Substitutions in a nanobody designed against a polymerase beta nucleotidyltransferase domain

The starting design was a 124-residue nanobody (VHH) that lay against its target with CDR2, CDR3, a little of CDR1 and one face of the framework. The target was a polymerase beta nucleotidyltransferase domain-containing protein from the Bacteroidota/Chlorobiota group. All structures and binding effects described here were computed, not measured.

Target sequence: MNNQNSKFDLIRNQILNIIFRHLDKSKTTVYLFGSRAENKNGKYSDIDIGLISEEGEIPSDAYNNIVEEVNNNVETLLKIDVVDFNRVDEDFKNFALKEARL

Starting nanobody sequence: EVQLVESGGGLVQPGGSLRLSCAASGRTSSTVMMGWYRQAPGKGRELVAGIFTRSGVTGYADSVKGRFTISRDNAKNTLYLQMNSLRPEDTAVYYCAFSVRVSPRNLQDYYLYWGQGTLVTVSS

Folding the sequences together gives this model.
């Protein structure tokens, strides 16, 4: 039984549950970046999360709650960074979206 | 404040290689993304390679994919661009750029810091 994939799925689901407790699921796109998408060595990297809300920039209170809950309540030793993609430089946002399709 | 200093540019023949370095100093611990831009004469600035700080995920413009490699050395606080199989179309001023969080109280906003640039000329 391959528990590595099930473990990452658990982490991903925990992250999504936290995010959608604070943001509208129908209006929010979540991108996860980590070793599972691009790892040539079979090891998990730490994780970057990109958030795009159709409503524009994420309200500061919601963003801060997401960051706190992701870092305290997700069952992982991996470090997780949360980025509001509506606030970053457009070139970096477009670069990130291109890589997320892989 | 963050300060970025590029080095490693120069004149090289087509098919040659160069390695660019970007030494970073200052408050760099809150950097979220890093990249290399270039600007050729008469053209706009273009992001050619980028790396996410936390995950280490990299990406490349189509024009350089397979030829350029971005990497970093966290201990030396240095970003690199290995450029192989260089072509005359790669002639440009190359800039490193760091996207850095504004403050501990404002985790959502970023400043984009730039180096002075280093000239790469690919010509026979």
């Amino acid at each position: 039984m391959n528990n590595q994939n099930s473990k990452f799925d658990l982490i991903r689901n925990q992250i999504l549950n936290i995010i959608f407790r604070h943001l509208d699921k129908s209006k929010t796109t979540v991108y996860l970046f980590g070793s599972r998408a691009e790892n040539k060595n079979g090891k998990y990297s730490d994780i970057d999360i990109g958030l795009i809300s159709e409503e524009g920039e994420i309200p500061s209170d919601a963003y801060n709650n997401i960051v706190e809950e992701v870092n305290n309540n997700v069952e992982t030793l991996l470090k997780i960074d949360v980025v509001d993609f509506n606030r970053v430089d457009e070139d970096f946002k477009n670069f990130a979206l291109k890589e997320a399709r892989l | 404040e963050v300060q970025l200093v590029e080095s490693g540019g120069g004149l090289v023949q087509p098919g040659g290689s160069l390695r660019l370095s970007c030494a970073a100093s200052g408050r760099t611990s809150s950097t979220v993304m890093m990249g290399w831009y270039r600007q050729a004469p008469g053209k706009g600035r273009e992001l050619v390679a980028g790396i996410f700080t936390r995950s280490g995920v990299t990406g490349y413009a189509d024009s350089v994919k397979g030829r350029f490699t971005i990497s970093r050395d966290n201990a030396k606080n240095t970003l690199y661009l290995q450029m192989n199989s260089l072509r005359p179309e790669d002639t440009a001023v190359y800039y490193c750029a760091f996207s850095v969080r504004v403050s501990p109280r404002n985790l959502q906003d970023y400043y984009l810091y730039w180096g002075q640039g280093t000239l790469v000329t690919v010509s026979s």

Numbering is sequential along each chain, with no antibody scheme, and residues belong to the nanobody unless assigned to the target. In CDR2, Phe52 rested against target Phe33, Asp48, Phe85 and Ala96, Arg54 formed a salt bridge with target Asp46, and Ser55 hydrogen-bonded to target Asp48. In CDR3, Arg101 paired with target Asp81, Gln108 reached target Ser60, Tyr63 and Asp84, and Tyr110 lay on target Val83, Arg87 and Val88. Framework Tyr37 and Leu47 covered the target helix bearing Asp91, Phe92 and Phe95. Each mutant was made from, and compared with, the best design so far, called the template.

Phe52→Gly was predicted to weaken binding greatly. The mutant could not be placed on the target with confidence. Glycine removed the entire ring that had met target Phe33, Phe85 and Ala96, suggesting that this hydrophobic patch needed to be covered.

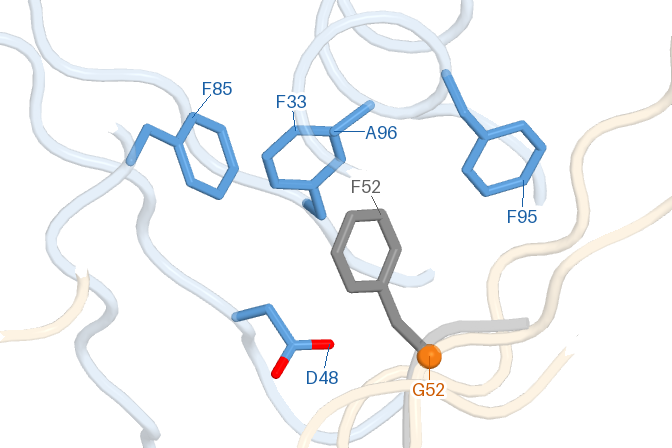
Phe52→Gly overlaid on the template pose, with the old side chain in gray, the new residue in orange, and target Phe33, Asp48, Phe85 and Ala96 in blue. Throughout, dashed lines are the polar contacts of just the one model drawn; the text goes by what most predictions agree on, which may be fewer bonds.

The Arg101→Ile mutant was expected to be a weaker binder. Arginine had combined its salt bridge to target Asp81 with hydrogen bonds to target Tyr63 and the backbone of target Val82. The shorter, nonpolar isoleucine made no lasting contact, and the salt bridge between Arg54 and target Asp46 also disappeared.

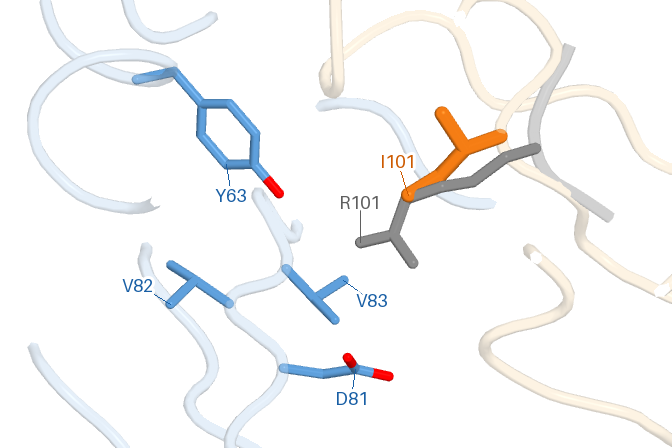
Arg101→Ile beside target Tyr63, Asp81, Val82 and Val83.

Together, Phe52→Leu, Arg101→Ile, Tyr110→Glu and Leu112→Glu were predicted to weaken binding severely. No reliable pose emerged. Besides losing the arginine, the mutant carried negative charges where Tyr110 had met target valines and Leu112 had met target Asp89, although the share of each substitution could not be separated.

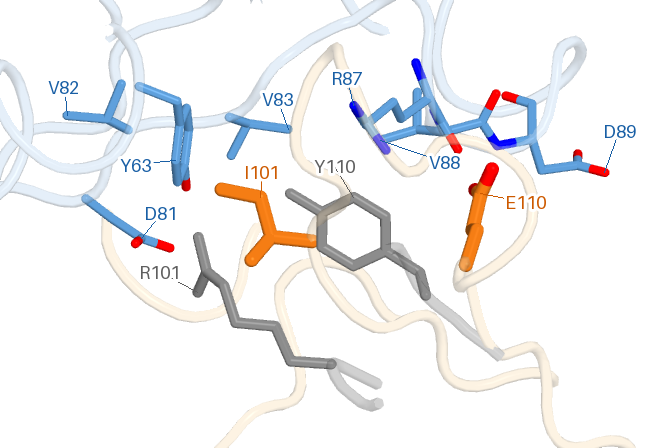
Tyr110→Glu and Arg101→Ile overlaid on the template pose, near target Tyr63, Asp81, Val83, Arg87 and Val88.

Tyr110→Pro was expected to give a much weaker binder. Its placement was uncertain. Proline probably could not replace the broad ring lying on target Val83, Arg87 and Val88, and its constrained backbone may have distorted CDR3.

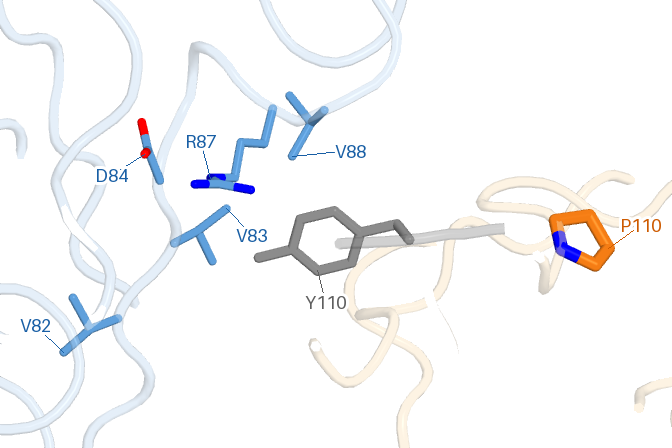
Tyr110→Pro overlaid on the template pose, with target Val83, Asp84, Arg87 and Val88.

Thr58→Glu left predicted binding about the same and was not kept. Threonine had only grazed target Phe95 and Glu99, and glutamate only grazed the latter, consistent with a position at the edge of the interface.

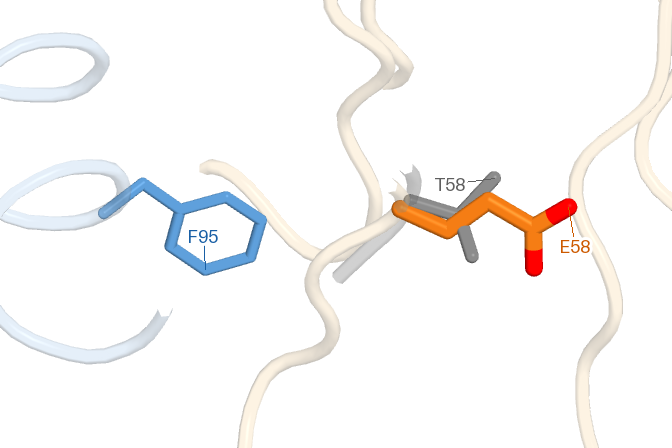
Thr58→Glu near target Phe95.

Val57→Phe was predicted to strengthen binding, and this mutant became the template. Valine had scarcely reached target Phe33 and Gly34, whereas phenylalanine packed against target Phe33 and Glu99. The larger ring probably extended the aromatic cluster around Phe52. Ser55 also settled against target Asp48, while Tyr110 lost its contact with target Val83.

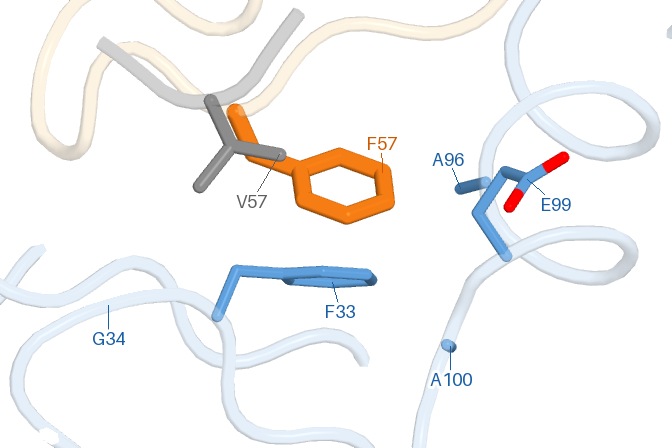
Val57→Phe among target Phe33, Gly34, Ala96 and Glu99.

A mutant carrying Arg54→Lys, Phe57→Ser, Tyr110→Asn and Leu112→Tyr was expected to be a far weaker binder. It had no well-defined pose. Exchanging the rings at positions 57 and 110 for small polar groups plausibly cost packing on target Phe33 and Val88, but no substitution was tested alone.

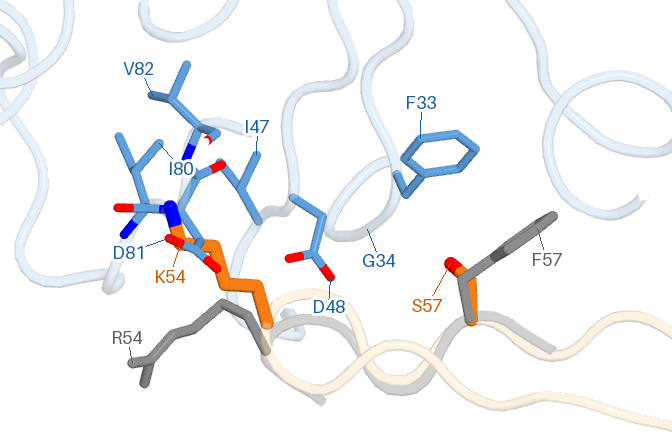
Arg54→Lys and Phe57→Ser overlaid on the template pose, with target Phe33, Ile47, Asp48 and Asp81.

With Arg54→Tyr, predicted binding was essentially unchanged, and the template kept its arginine. Tyrosine gave up the salt bridge to target Asp46 but lay along target Asp46, Lys79, Ile80 and Asp81, with a backbone hydrogen bond to target Asp48. Elsewhere, Tyr110 regained target Val83 and Tyr37 lost a hydrogen bond to target Asp91. A positive charge at position 54 thus appeared dispensable.

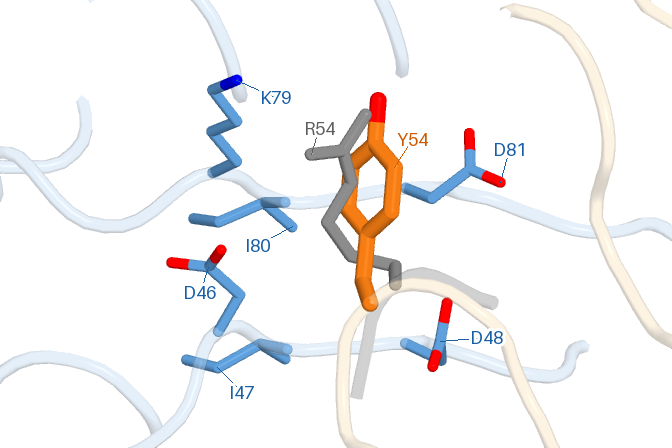
Arg54→Tyr beside target Asp46, Asp48, Lys79, Ile80 and Asp81.

Gly50→Met was expected to yield a stronger binder and was carried forward. Glycine had hardly touched target Phe92 and Phe95, and methionine now packed against the latter, probably filling a gap beside the helix with its flexible, nonpolar chain. Ala61 also gained contact with target Phe95, and Gln108 with target Asp84, while Ser55 lost contact with target Phe33.

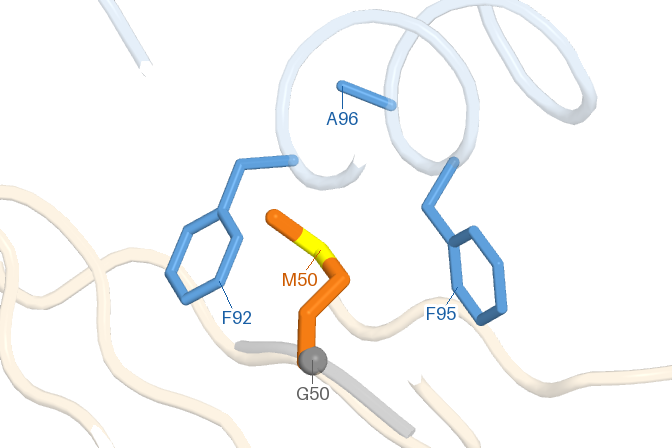
Gly50→Met facing target Phe92, Phe95 and Ala96.

Combining Gly59→Arg, Ser99→Gly, Leu107→Val and Asp109→Glu was predicted to weaken binding sharply. The complex could not be modelled reliably. In the template, Gly59 had brushed target Phe95, the Leu107 backbone had hydrogen-bonded to target Tyr63, and Asp109 had paired with target Arg87. Crowding by the new arginine or a change in CDR3 shape was possible, but the cause remained unresolved.

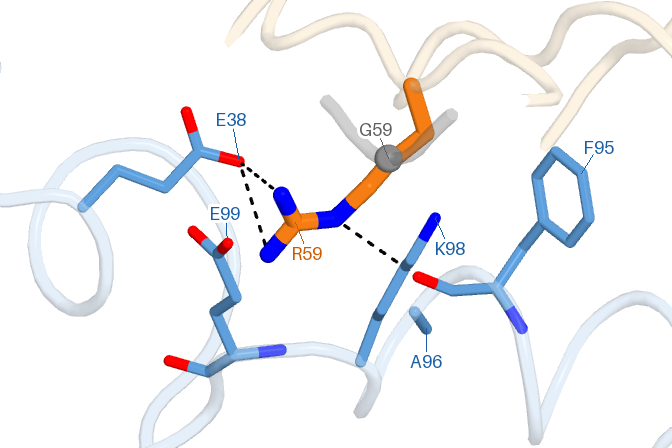
Gly59→Arg near target Glu38, Phe95, Lys98 and Glu99.

Ala97→Leu was predicted to weaken binding. Leucine packed against target Phe92, which alanine had only skimmed, but Tyr37 lost its own contact with that ring, and Gln108 no longer packed against target Asp84. The added bulk seemed to displace an existing partner.

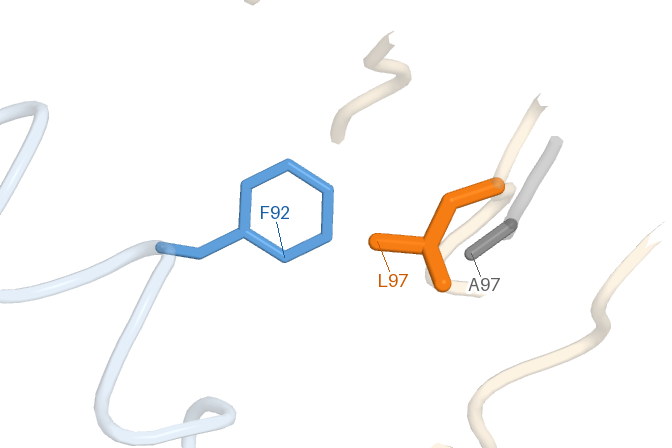
Ala97→Leu next to target Phe92.

A much weaker binder was expected from Ser55→Leu. No dependable pose was found. Serine had fitted against target Ile47 and Asp48, hydrogen-bonding to the aspartate through both side chain and backbone. Leucine lacked the hydroxyl and was probably too large for this polar site.

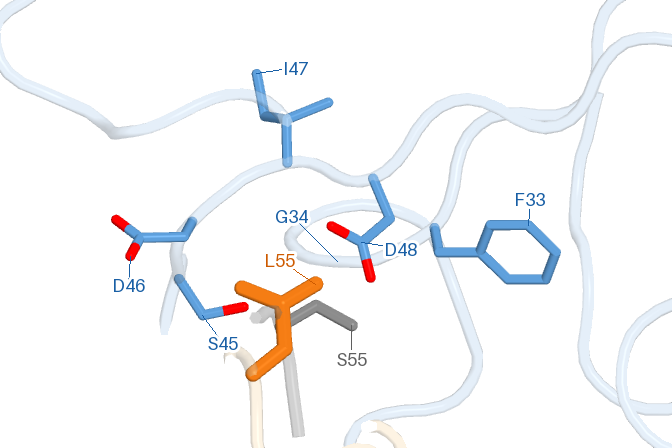
Ser55→Leu overlaid on the template pose, with target Phe33, Asp46, Ile47 and Asp48.

Gly35→Leu, Ser55→Thr, Arg101→Ser and Tyr110→Thr were jointly predicted to weaken binding greatly. The pose was again uncertain. The set altered the partners of target Asp48, Asp81 and Val88 at once and added bulk near target Phe92, so it did not show whether threonine alone could replace Ser55.

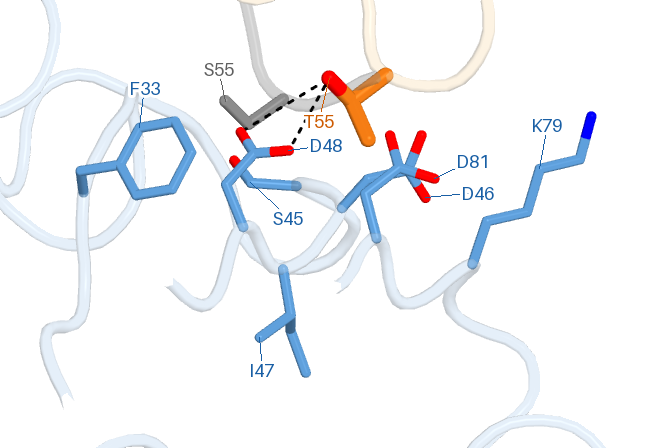
Ser55→Thr overlaid on the template pose, near target Phe33, Asp46, Ile47 and Asp48.

The mutant with Val32→Tyr, Phe52→Leu, Phe57→Leu and Leu107→Pro was expected to be a weaker binder. Leu57 kept the partners of Phe57, but Leu52 retained only target Phe33 and Asp48, losing target Phe85 and Ala96. Pro107 touched target Tyr63 without the former backbone hydrogen bond, and Gln108 lost its hydrogen bond to target Asp84. Gains such as Tyr32 against target Val83 apparently did not compensate, though no single substitution could be blamed.

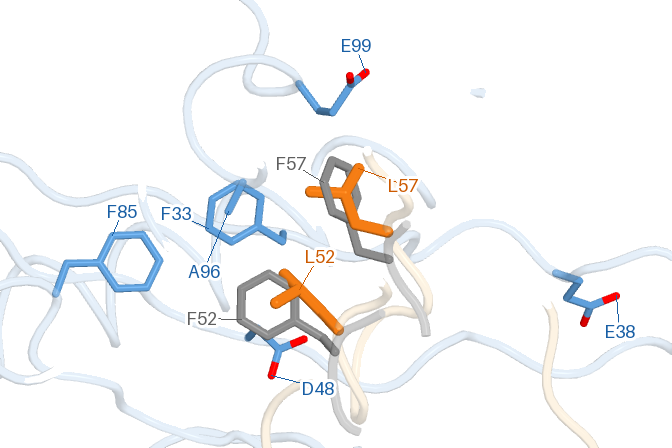
Phe52→Leu and Phe57→Leu among target Phe33, Asp48, Phe85, Ala96 and Glu99.

Arg101→Ile, repeated on the template containing Met50 and Phe57, was again predicted to weaken binding. Isoleucine lost the polar links to target Tyr63, Asp81 and Val82, and several nearby CDR3 contacts lapsed. Arg54 picked up a salt bridge with target Asp81, which apparently could not make good the loss.

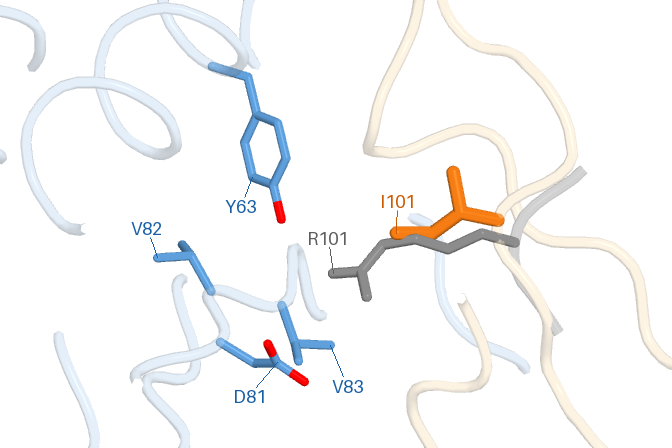
Arg101→Ile with target Tyr63, Asp81, Val82 and Val83.

Gln108→Gly was expected to produce a weaker binder. Glutamine had packed against target Tyr63, Asp84 and Arg87 and hydrogen-bonded to that aspartate and the backbone of target Ile58. Glycine made only glancing contact. Although Arg105 and Leu107 found new contacts with target Asn64 and Tyr63, respectively, the emptied site probably mattered more.

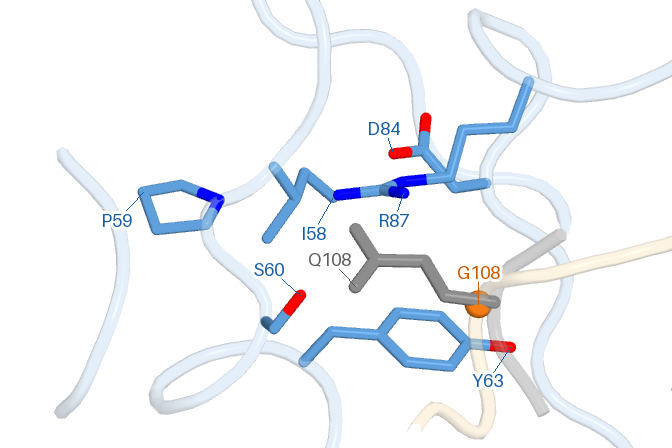
Gln108→Gly among target Ile58, Ser60, Tyr63, Asp84 and Arg87.

Introduced together, Val32→Ile, Arg54→Tyr, Ser99→Leu and Gln108→His were predicted to strengthen binding, and all four entered the template. Ile32 and Leu99 packed against target Val83 and Val88, respectively, where their predecessors had made little or no contact. His108 sat among target Ile58, Ser60, Tyr63, Asp84 and Arg87, hydrogen-bonding to the serine and aspartate and, through its backbone, to the arginine. Asn106 and Leu107 gained hydrogen bonds to target Asn64, while Asp109 lost its salt bridge with target Arg87. Because Arg54→Tyr alone had been neutral in an earlier template, the gain probably involved the other substitutions, but none could be credited individually.

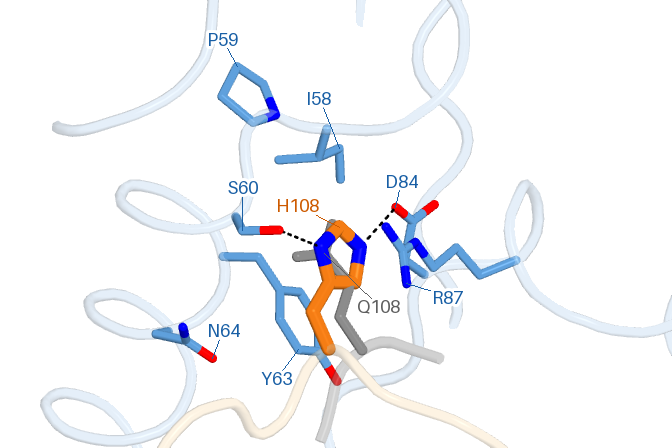
Gln108→His among target Ile58, Ser60, Tyr63, Asn64, Asp84 and Arg87.

His108→Lys was predicted to weaken binding greatly. Lysine kept a hydrogen bond to target Ser60 but lost target Ile58 and Asp84, and it brought a positive charge close to target Arg87. The neighboring hydrogen bonds to target Asn64 also vanished. Repulsion plausibly compounded the poorer fit.

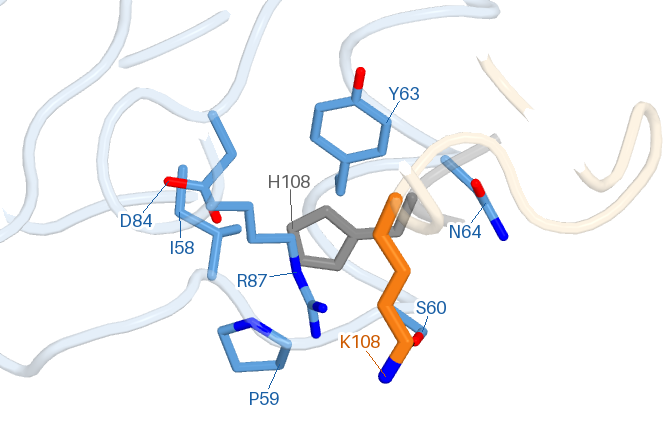
His108→Lys beside target Ser60, Tyr63, Asp84 and Arg87.

The combination of Tyr54→Trp, Gly56→Arg, Gly59→Tyr and Tyr110→Phe was expected to make a far weaker binder. It could not be positioned with confidence. Large side chains replaced glycines lying near target Asp48 and Phe95, and position 110, which had hydrogen-bonded to target Tyr63 and the backbone of target Asp84, lost its hydroxyl. Crowding or lost hydrogen bonds could have contributed, but their effects were not separable.

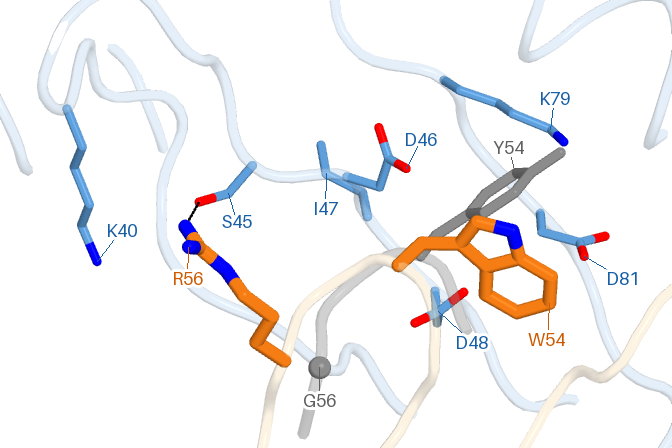
Tyr54→Trp and Gly56→Arg overlaid on the template pose, with target Asp46, Asp48, Lys79 and Asp81.

The best design overall carried Val32→Ile, Gly50→Met, Arg54→Tyr, Val57→Phe, Ser99→Leu and Gln108→His. It was expected to be a much stronger binder than the starting design, and its interface was modelled with confidence.

Final nanobody sequence: EVQLVESGGGLVQPGGSLRLSCAASGRTSSTIMMGWYRQAPGKGRELVAMIFTYSGFTGYADSVKGRFTISRDNAKNTLYLQMNSLRPEDTAVYYCAFLVRVSPRNLHDYYLYWGQGTLVTVSS

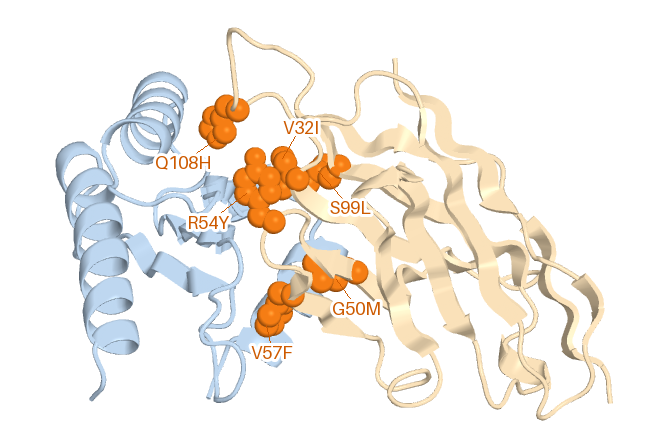
The whole final complex, with the target in pale blue, the nanobody in pale orange, and side chains that differ from the start as orange spheres.

Taken together, the predictions favored a binder that covered the target's exposed hydrophobic residues while keeping specific polar anchors. Aromatic rings suited positions 52 and 57, around target Phe33, and methionine suited position 50, against target Phe92 and Phe95 alongside Tyr37 and Leu47. Tyrosine was favored at 110, over target Val83 and Val88, although only proline was tried there in isolation. The favored anchors were a small hydroxyl side chain at 55 for target Asp48, arginine at 101 for target Asp81, and a largely neutral hydrogen-bonding residue at 108 for target Ser60 and Asp84. Histidine at 108 and aliphatic residues at 32 and 99 were supported only as a group. Position 54 accepted arginine or tyrosine, and position 58 threonine or glutamate. The predictions disfavored removing the side chain at 52 or 108, putting nonpolar residues at 55 or 101, placing proline at 110, adding bulk at 97, and bringing a positive charge at 108 close to target Arg87.